The site on this bacterial short chain dehydrogenase family protein is a mostly helical surface where leucine, methionine, alanine and proline lie among charged and polar side chains. A binder has to cover the greasy parts without burying a charge that has no partner. The binder here is a nanobody, and all that follows about its structure and binding comes from computation, not from experiment.

Target sequence: MSKVILITGASSGMGLETAKLLAQEGHKVYAGARRIERMESLRSLGIIPVQMDVTNRENNQKIVDQIIADAGRIDVLINNAGFGLYGPVEDVPLDDAQYQFDVNLFGLAHLTQIVLPYMRQQKSGRIINTSSMGGKIYTPLGAWYHATKHALEGWSDCLRIETKPFNIQVVLVEPGGIKTEFGDVVGKQLQKYYDSSAYQKQMDPYLRMMADPKAMDNATEPIVLARVFVEAVNSKNPKRRYVKGSMAKPLMFIRKWLGDGTFEFIINRAFG

Starting nanobody: EVQLVESGGGLVQAGGSLRLSCVASGIDISDHILAWYRQPPGNERDWVATILLRLKAYADSVKGRFTVSRDNAKNTLYLQMNSLEPEDTATYYCWDQRHKIWGQGTLVTVSS

Predicted structure:
Amino acid sequence: MSKVILITGASSGMGLETAKLLAQEGHKVYAGARRIERMESLRSLGIIPVQMDVTNRENNQKIVDQIIADAGRIDVLINNAGFGLYGPVEDVPLDDAQYQFDVNLFGLAHLTQIVLPYMRQQKSGRIINTSSMGGKIYTPLGAWYHATKHALEGWSDCLRIETKPFNIQVVLVEPGGIKTEFGDVVGKQLQKYYDSSAYQKQMDPYLRMMADPKAMDNATEPIVLARVFVEAVNSKNPKRRYVKGSMAKPLMFIRKWLGDGTFEFIINRAFG
Amino acid sequence: EVQLVESGGGLVQAGGSLRLSCVASGIDISDHILAWYRQPPGNERDWVATILLRLKAYADSVKGRFTVSRDNAKNTLYLQMNSLEPEDTATYYCWDQRHKIWGQGTLVTVSS
């Protein structure tokens, strides 16, 4: 059955692969990202690119208004836009930390606020939020990023209960280790603090890990996660959570059932 | 064609110094994660040093003795090795994370 779908963070990675797969199935896909030029070629696949910054409330409203004018409805919102901010808590400026929250939580919350009235009137809808195994576990230097993903978990759980009477489902996708440009991005972030930081020694294991040839062999390909998103869109009775990707299930199991002490022993060994 | 070519290896006495070079061709490495590894005779490759922009990290066994650097104009990665010890004897390889390629290696032999 064809659905009208808005997906954010669709210019690369699992968001891009998800948009492609959903369009192949005959869904009407609006693919949102900050820089539309990377997405213009997607028009040949029947995908409708939209220029979108989730932190811009006026822009969010305009895009939803456009979709409603074009298609009359929104059946699925995939909140996939996000990024990871790494650095010692002491060193990361609070303005940067605020921006991390603006993108990973408040931006998607605003977009969801705009979409929900339409879904309530339809008595039909689905919100799919990209979380992370980092919403259940933690690593050194990732405090702000993990904080946003932990917050998203609780926020989504509350929303799922609230929207159930309106036949609106809320689904979390919790990816594990997905590679690509992570090493370059984290390295550039850590560069800002390295020379003056009291935490240089904890940054060294990250740099070694980023240069580890074997790390690329174990990372999960974006298409694998895209198939999980497609399952979440198409399932009549979706799971509350979908966990997929390198190390996600083992690490989440260890923390949940074996406790923080055991989990931190493993983390300290991997990052020490 | 993308290639990394190491040079500068050789025989040196303990306490001596060598400078290894890794010249990249077919790519611009200025913002890549680059690493030096070494393979002692009969052993696995061990991490030596990593560079990304101005960030540098070293294995404990070489810290204070080895310095990694990059000359963007020459598209070349360097490893300055000082106070060499017999344990530093190995084939040294450079590695580019983005293209997942190794150089051919250059042998360093430190005699006592």

Residues are numbered sequentially along each chain, not by an antibody scheme. Each variant is built on the reference, the best design up to that point, and compared with it. All mutations are in the binder.

The first variant combines I33V and R54K. Ile33 in CDR1 rests on target Met210 and Ala211, while Arg54 in CDR2 touches target Gln191 and forms a salt bridge with Asp195. If both mutations are made, the binder is predicted to bind better, and this becomes the reference. Val33 and Lys54 keep the same partners, so the contacts explain neither the gain nor which mutation supplies it.

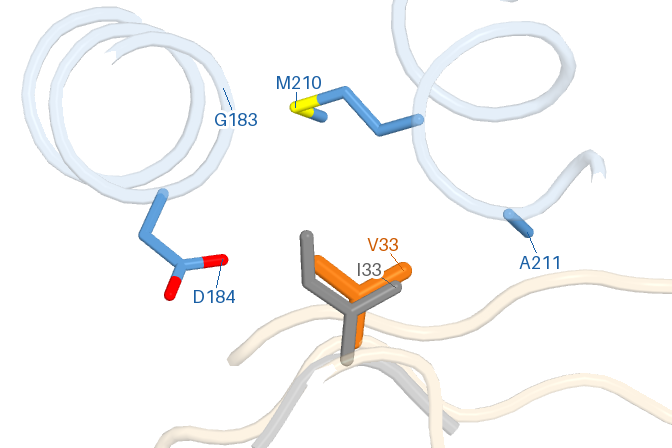
I33V near target Asp184, Met210 and Ala211, with the old side chain in gray, the new one in orange and target residues in blue. Throughout, dashed lines are the polar contacts of just the one model drawn; the text goes by what most predictions agree on, which may be fewer bonds.

L52F replaces a CDR2 leucine that lies against target Gly187 and Leu207. With L52F, the binder is expected to grip the target better, and the mutation is kept. Phe52 leaves Leu207 and spreads over target Asp184, Gly187, Lys188 and Met210. Glycine leaves an open patch on a helix, which a flat ring probably covers better than leucine does. Elsewhere, binder Lys63 gains a salt bridge with target Asp204, and binder Asp31 loses one with target Lys188.

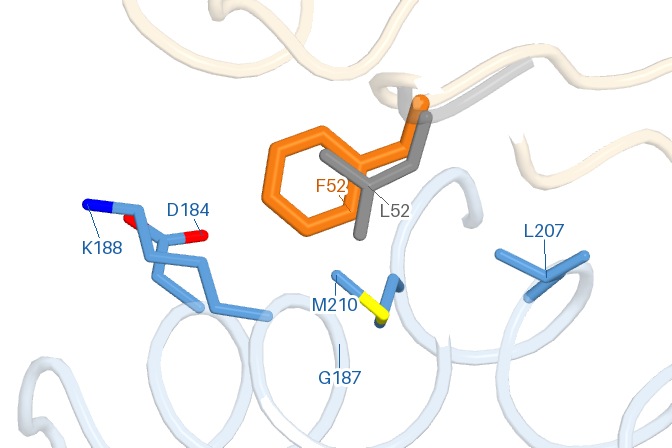
L52F with target Asp184, Gly187, Lys188, Leu207 and Met210.

Y58H changes a CDR2 tyrosine that has no lasting contact with the target. Set against the reference, the variant binds tighter in the model and takes its place. His58 makes no persistent contact either, so the interface offers no direct explanation.

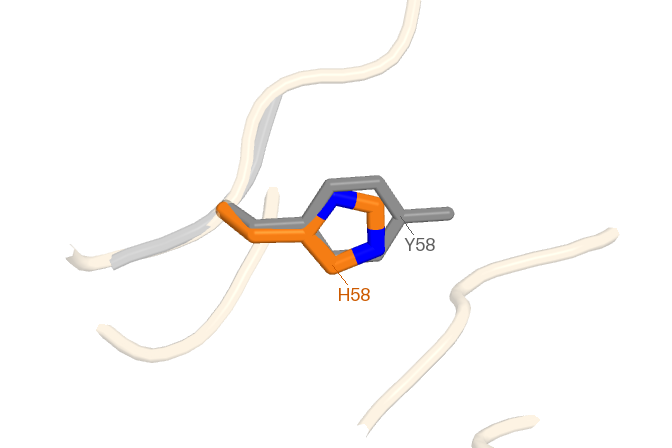
Y58H, with no target residue near enough to be drawn.

F52P and L53Q come together. Phe52 covers target Asp184, Gly187 and Met210, and Leu53 leans on target Lys188 and Gln191. Predicted affinity is severely compromised, and the reference stands. The model cannot place this variant reliably, so its contacts are unknown. Proline removes the ring and constrains the loop, while glutamine makes a nonpolar contact polar; either could be responsible.

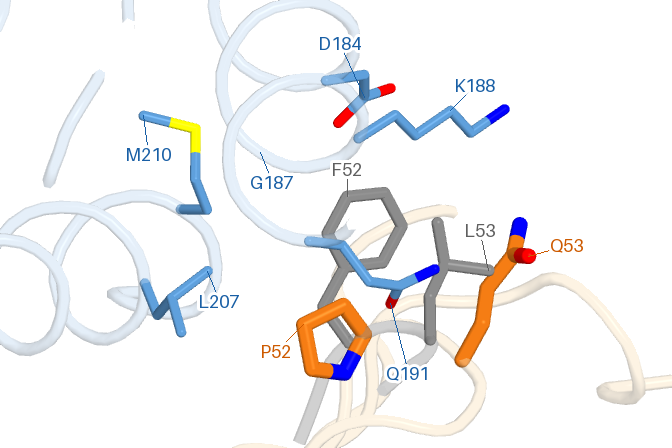
F52P and L53Q with target Asp184, Gly187, Lys188, Gln191 and Met210.

Another variant pairs L53K with A57F. Leu53 sits against target Lys188 and Gln191, and Ala57 in CDR2 against target Asp204 and Leu207. The computed consequence for complex formation is a large loss, and both are dropped. No dependable binding arrangement emerges. Lysine may be repelled by target Lys188, and phenylalanine may not fit where alanine did, but this variant cannot separate the two.

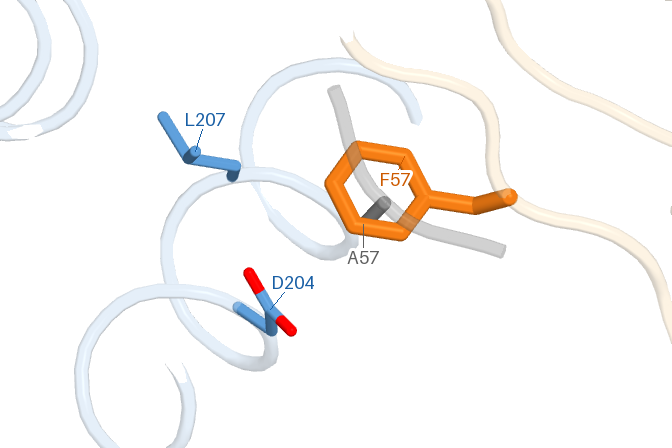
A57F with target Asp204 and Leu207.

T50S takes a methyl group from a CDR2 threonine that touches target Leu207 and Ala211. Under T50S, predicted binding is worse, so threonine stays. Ser50 still reaches Leu207 but not Ala211, and binder Leu55 also loses touch with Leu207. The methyl seems to fill a small nonpolar space and help seat the loop.

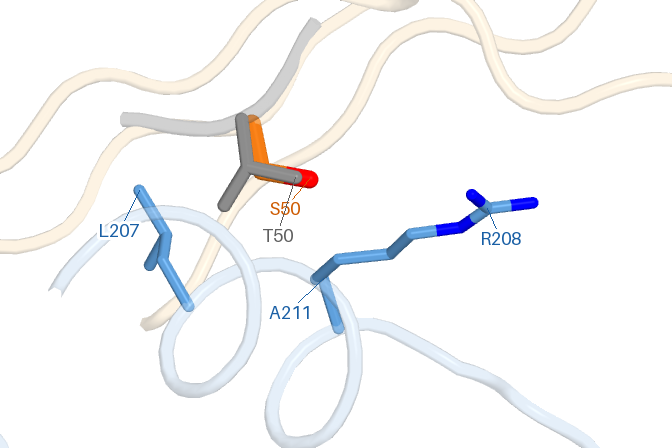
T50S with target Leu207, Arg208 and Ala211.

A35L and K56W are made together. Ala35 in CDR1 only grazes target Ala211, and Lys56 in CDR2 forms a hydrogen bond through its backbone to target Tyr194. If these are made, the model expects far worse binding, and neither is retained. The variant has no trustworthy placement on the target. Both mutations add bulk, which might crowd the interface or disturb the nanobody's own packing.

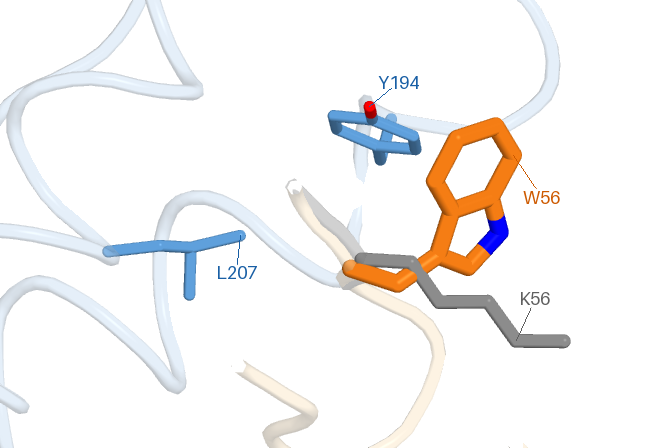
K56W with target Tyr194 and Leu207.

A57L, on its own, enlarges the alanine facing target Asp204 and Leu207. With A57L, the predicted grip is much weaker, and the reference is unchanged. The model again finds no convincing complex. This time position 57 alone is responsible: it probably has room for little more than a methyl group, which would also fit the result with phenylalanine.

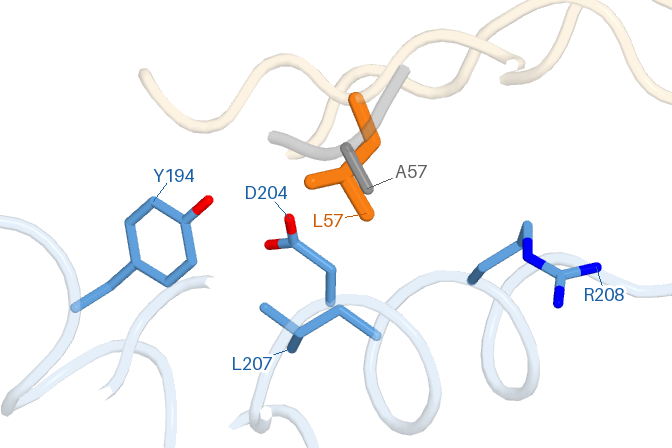
A57L with target Tyr194, Asp204, Leu207 and Arg208.

V33G and L53V shrink two side chains. Val33 meets target Met210 and Ala211, and Leu53 meets target Lys188 and Gln191. Compared with the reference, this variant is computed to bind far more weakly and is set aside. Its position on the target is uncertain. Both mutations remove nonpolar surface, and glycine may also loosen CDR1, so the cause could lie at either site.

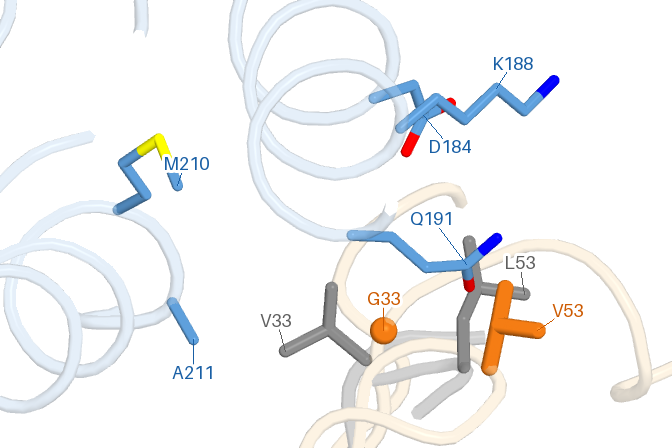
L53V and V33G with target Lys188, Gln191, Met210 and Ala211.

L55V shortens a CDR2 leucine nestled among target Leu190, Gln191, Tyr194 and Leu207. Modelled affinity is heavily compromised, so Leu55 remains. There is no reliable complex to inspect. Valine is also hydrophobic, but it branches next to the backbone and probably cannot reach far enough into this pocket.

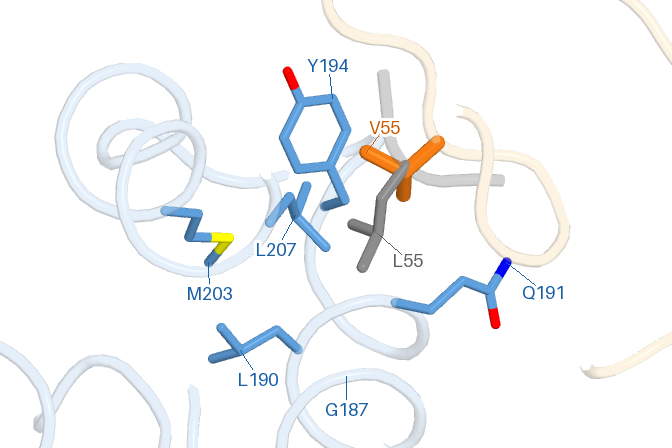
L55V with target Leu190, Gln191, Tyr194 and Leu207.

W95L replaces the CDR3 tryptophan that hydrogen bonds to the backbone of target Ala211 and lies against Pro213. The predicted effect on the complex is a large loss, and the mutation is discarded. The model does not settle on a binding mode. Leucine has neither the indole NH nor a flat face to offer proline, and either absence could matter.

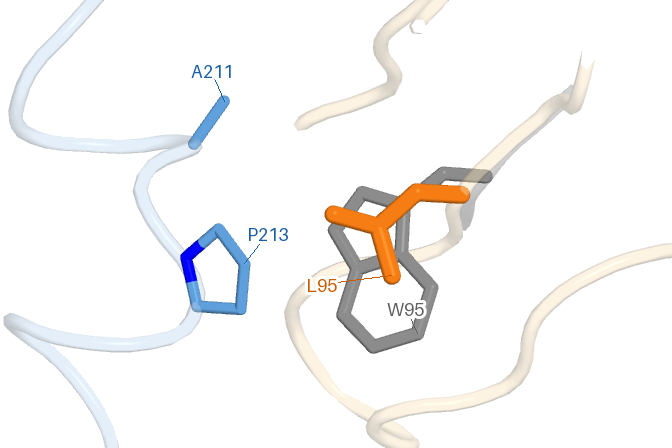
W95L with target Ala211 and Pro213.

W95M puts a flexible side chain in place of the same tryptophan, the partner of target Ala211 and Pro213. Under W95M, binding is expected to be far worse, and Trp95 stays. This variant also lacks a credible placement. Together with leucine, it suggests that hydrophobicity alone is not enough here, though it does not distinguish the ring's shape from its hydrogen bond.

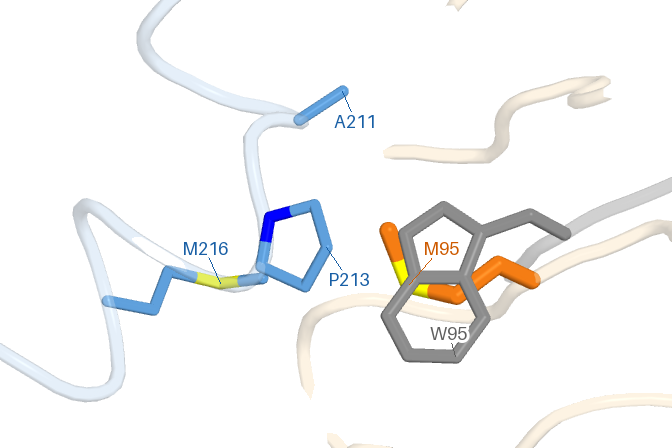
W95M with target Ala211, Pro213 and Met216.

L55P alters the leucine enclosed by target Leu190, Gln191, Tyr194 and Leu207. If L55P is made, the binder is predicted to bind far worse, and the reference holds. No well-defined complex results. Like valine, proline is probably too short for the pocket, and it may also distort CDR2.

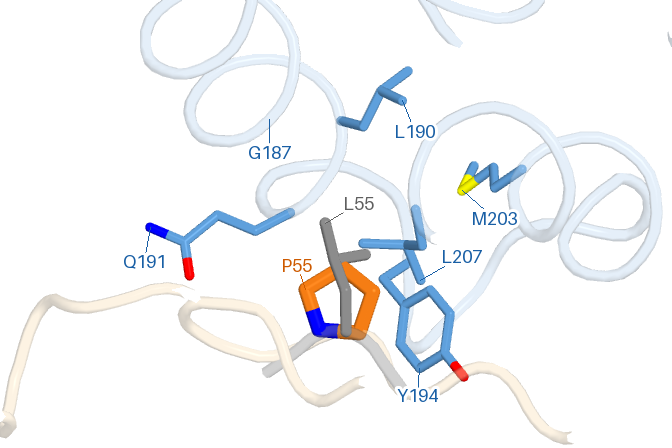
L55P laid onto the earlier design's pose, with target Leu190, Gln191, Tyr194 and Leu207.

L55M is combined with K56T. Leu55 occupies that same pocket, and the backbone of Lys56 bonds to target Tyr194. With both mutations, the binder grips better in the model and becomes the reference. Met55 keeps the leucine's partners and adds target Gly187, while Thr56 preserves the backbone hydrogen bond. Binder Lys54 now also lies against target Tyr194 and Asp195. A longer, flexible side chain plausibly fills the pocket more fully, consistent with valine and proline, but K56T may account for some or all of the gain.

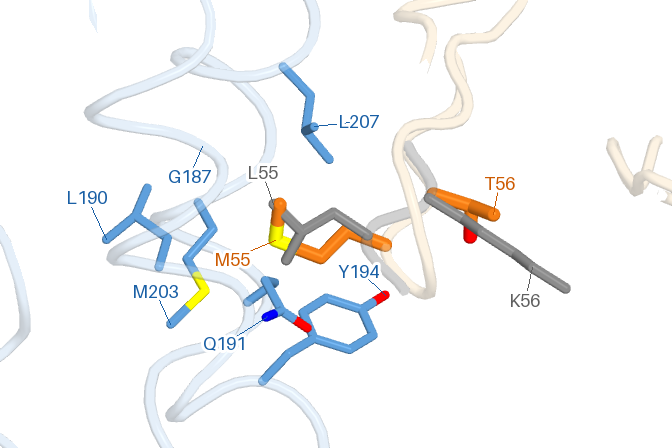
L55M and K56T with target Gly187, Leu190, Gln191, Tyr194 and Leu207.

F52Y and T56S add a hydroxyl and remove a methyl, respectively. In the reference, Phe52 touches target Gly187, Lys188 and Met210, and Thr56 makes the backbone bond to target Tyr194. Variant and reference are predicted to bind about the same, so the reference is kept. Tyr52 holds Gly187 and Met210 but not Lys188, Ser56 retains the hydrogen bond, and binder Lys54 slips off target Tyr194. The ring and the backbone bond both survive, which may be why little changes.

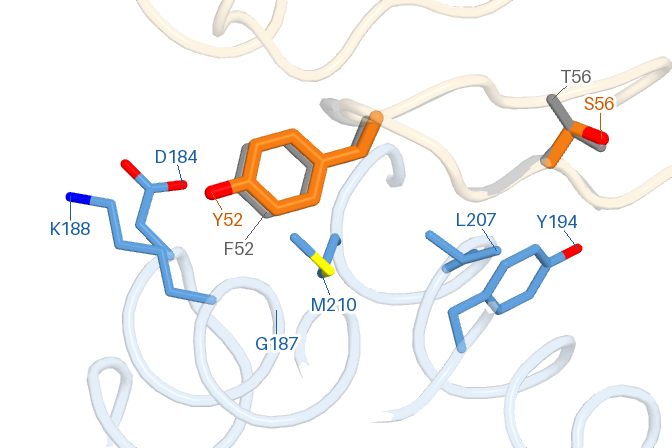
F52Y and T56S with target Gly187, Lys188, Tyr194 and Met210.

The best design overall carries I33V, L52F, R54K, L55M, K56T and Y58H. It is predicted to bind far better than the starting nanobody, and its interface is modelled with confidence.

Final nanobody: EVQLVESGGGLVQAGGSLRLSCVASGIDISDHVLAWYRQPPGNERDWVATIFLKMTAHADSVKGRFTVSRDNAKNTLYLQMNSLEPEDTATYYCWDQRHKIWGQGTLVTVSS

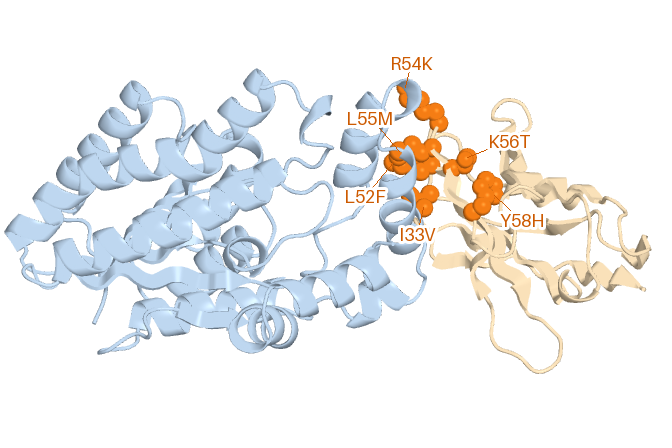
The whole final complex, with the target in pale blue, the binder in pale orange and the side chains that differ from the start as orange spheres.

The predictions favor a binder that fits CDR2 closely against the target's helices and holds the Ala211 to Pro213 stretch with aromatic residues. Binder position 55 wants a long hydrophobic side chain, methionine or leucine, among target Leu190, Gln191, Tyr194 and Leu207. Position 52 prefers an aromatic ring over target Gly187 and Met210. Position 95 wants tryptophan against target Ala211 and Pro213, alongside framework Tyr37 and Trp102. The close fit near target Leu207 suits binder Thr50 and Ala57.

Around this core, the best model has binder Val33 on target Met210 and Ala211, binder Trp47 on target Arg208, and binder Lys54 and Lys63 paired with target Asp195 and Asp204. Position 56 binds through its backbone and accepts lysine, threonine or serine. His58 is favored for reasons the contacts do not reveal.

The predictions argue against bulk at 57, valine or proline at 55, aliphatic substitutes at 95 and serine at 50. Leu53 is the cautious choice, although its replacements appear only alongside other mutations. The same doubt applies to Gly33, Leu35, Pro52 and Trp56, each seen only in a pair predicted to bind far worse.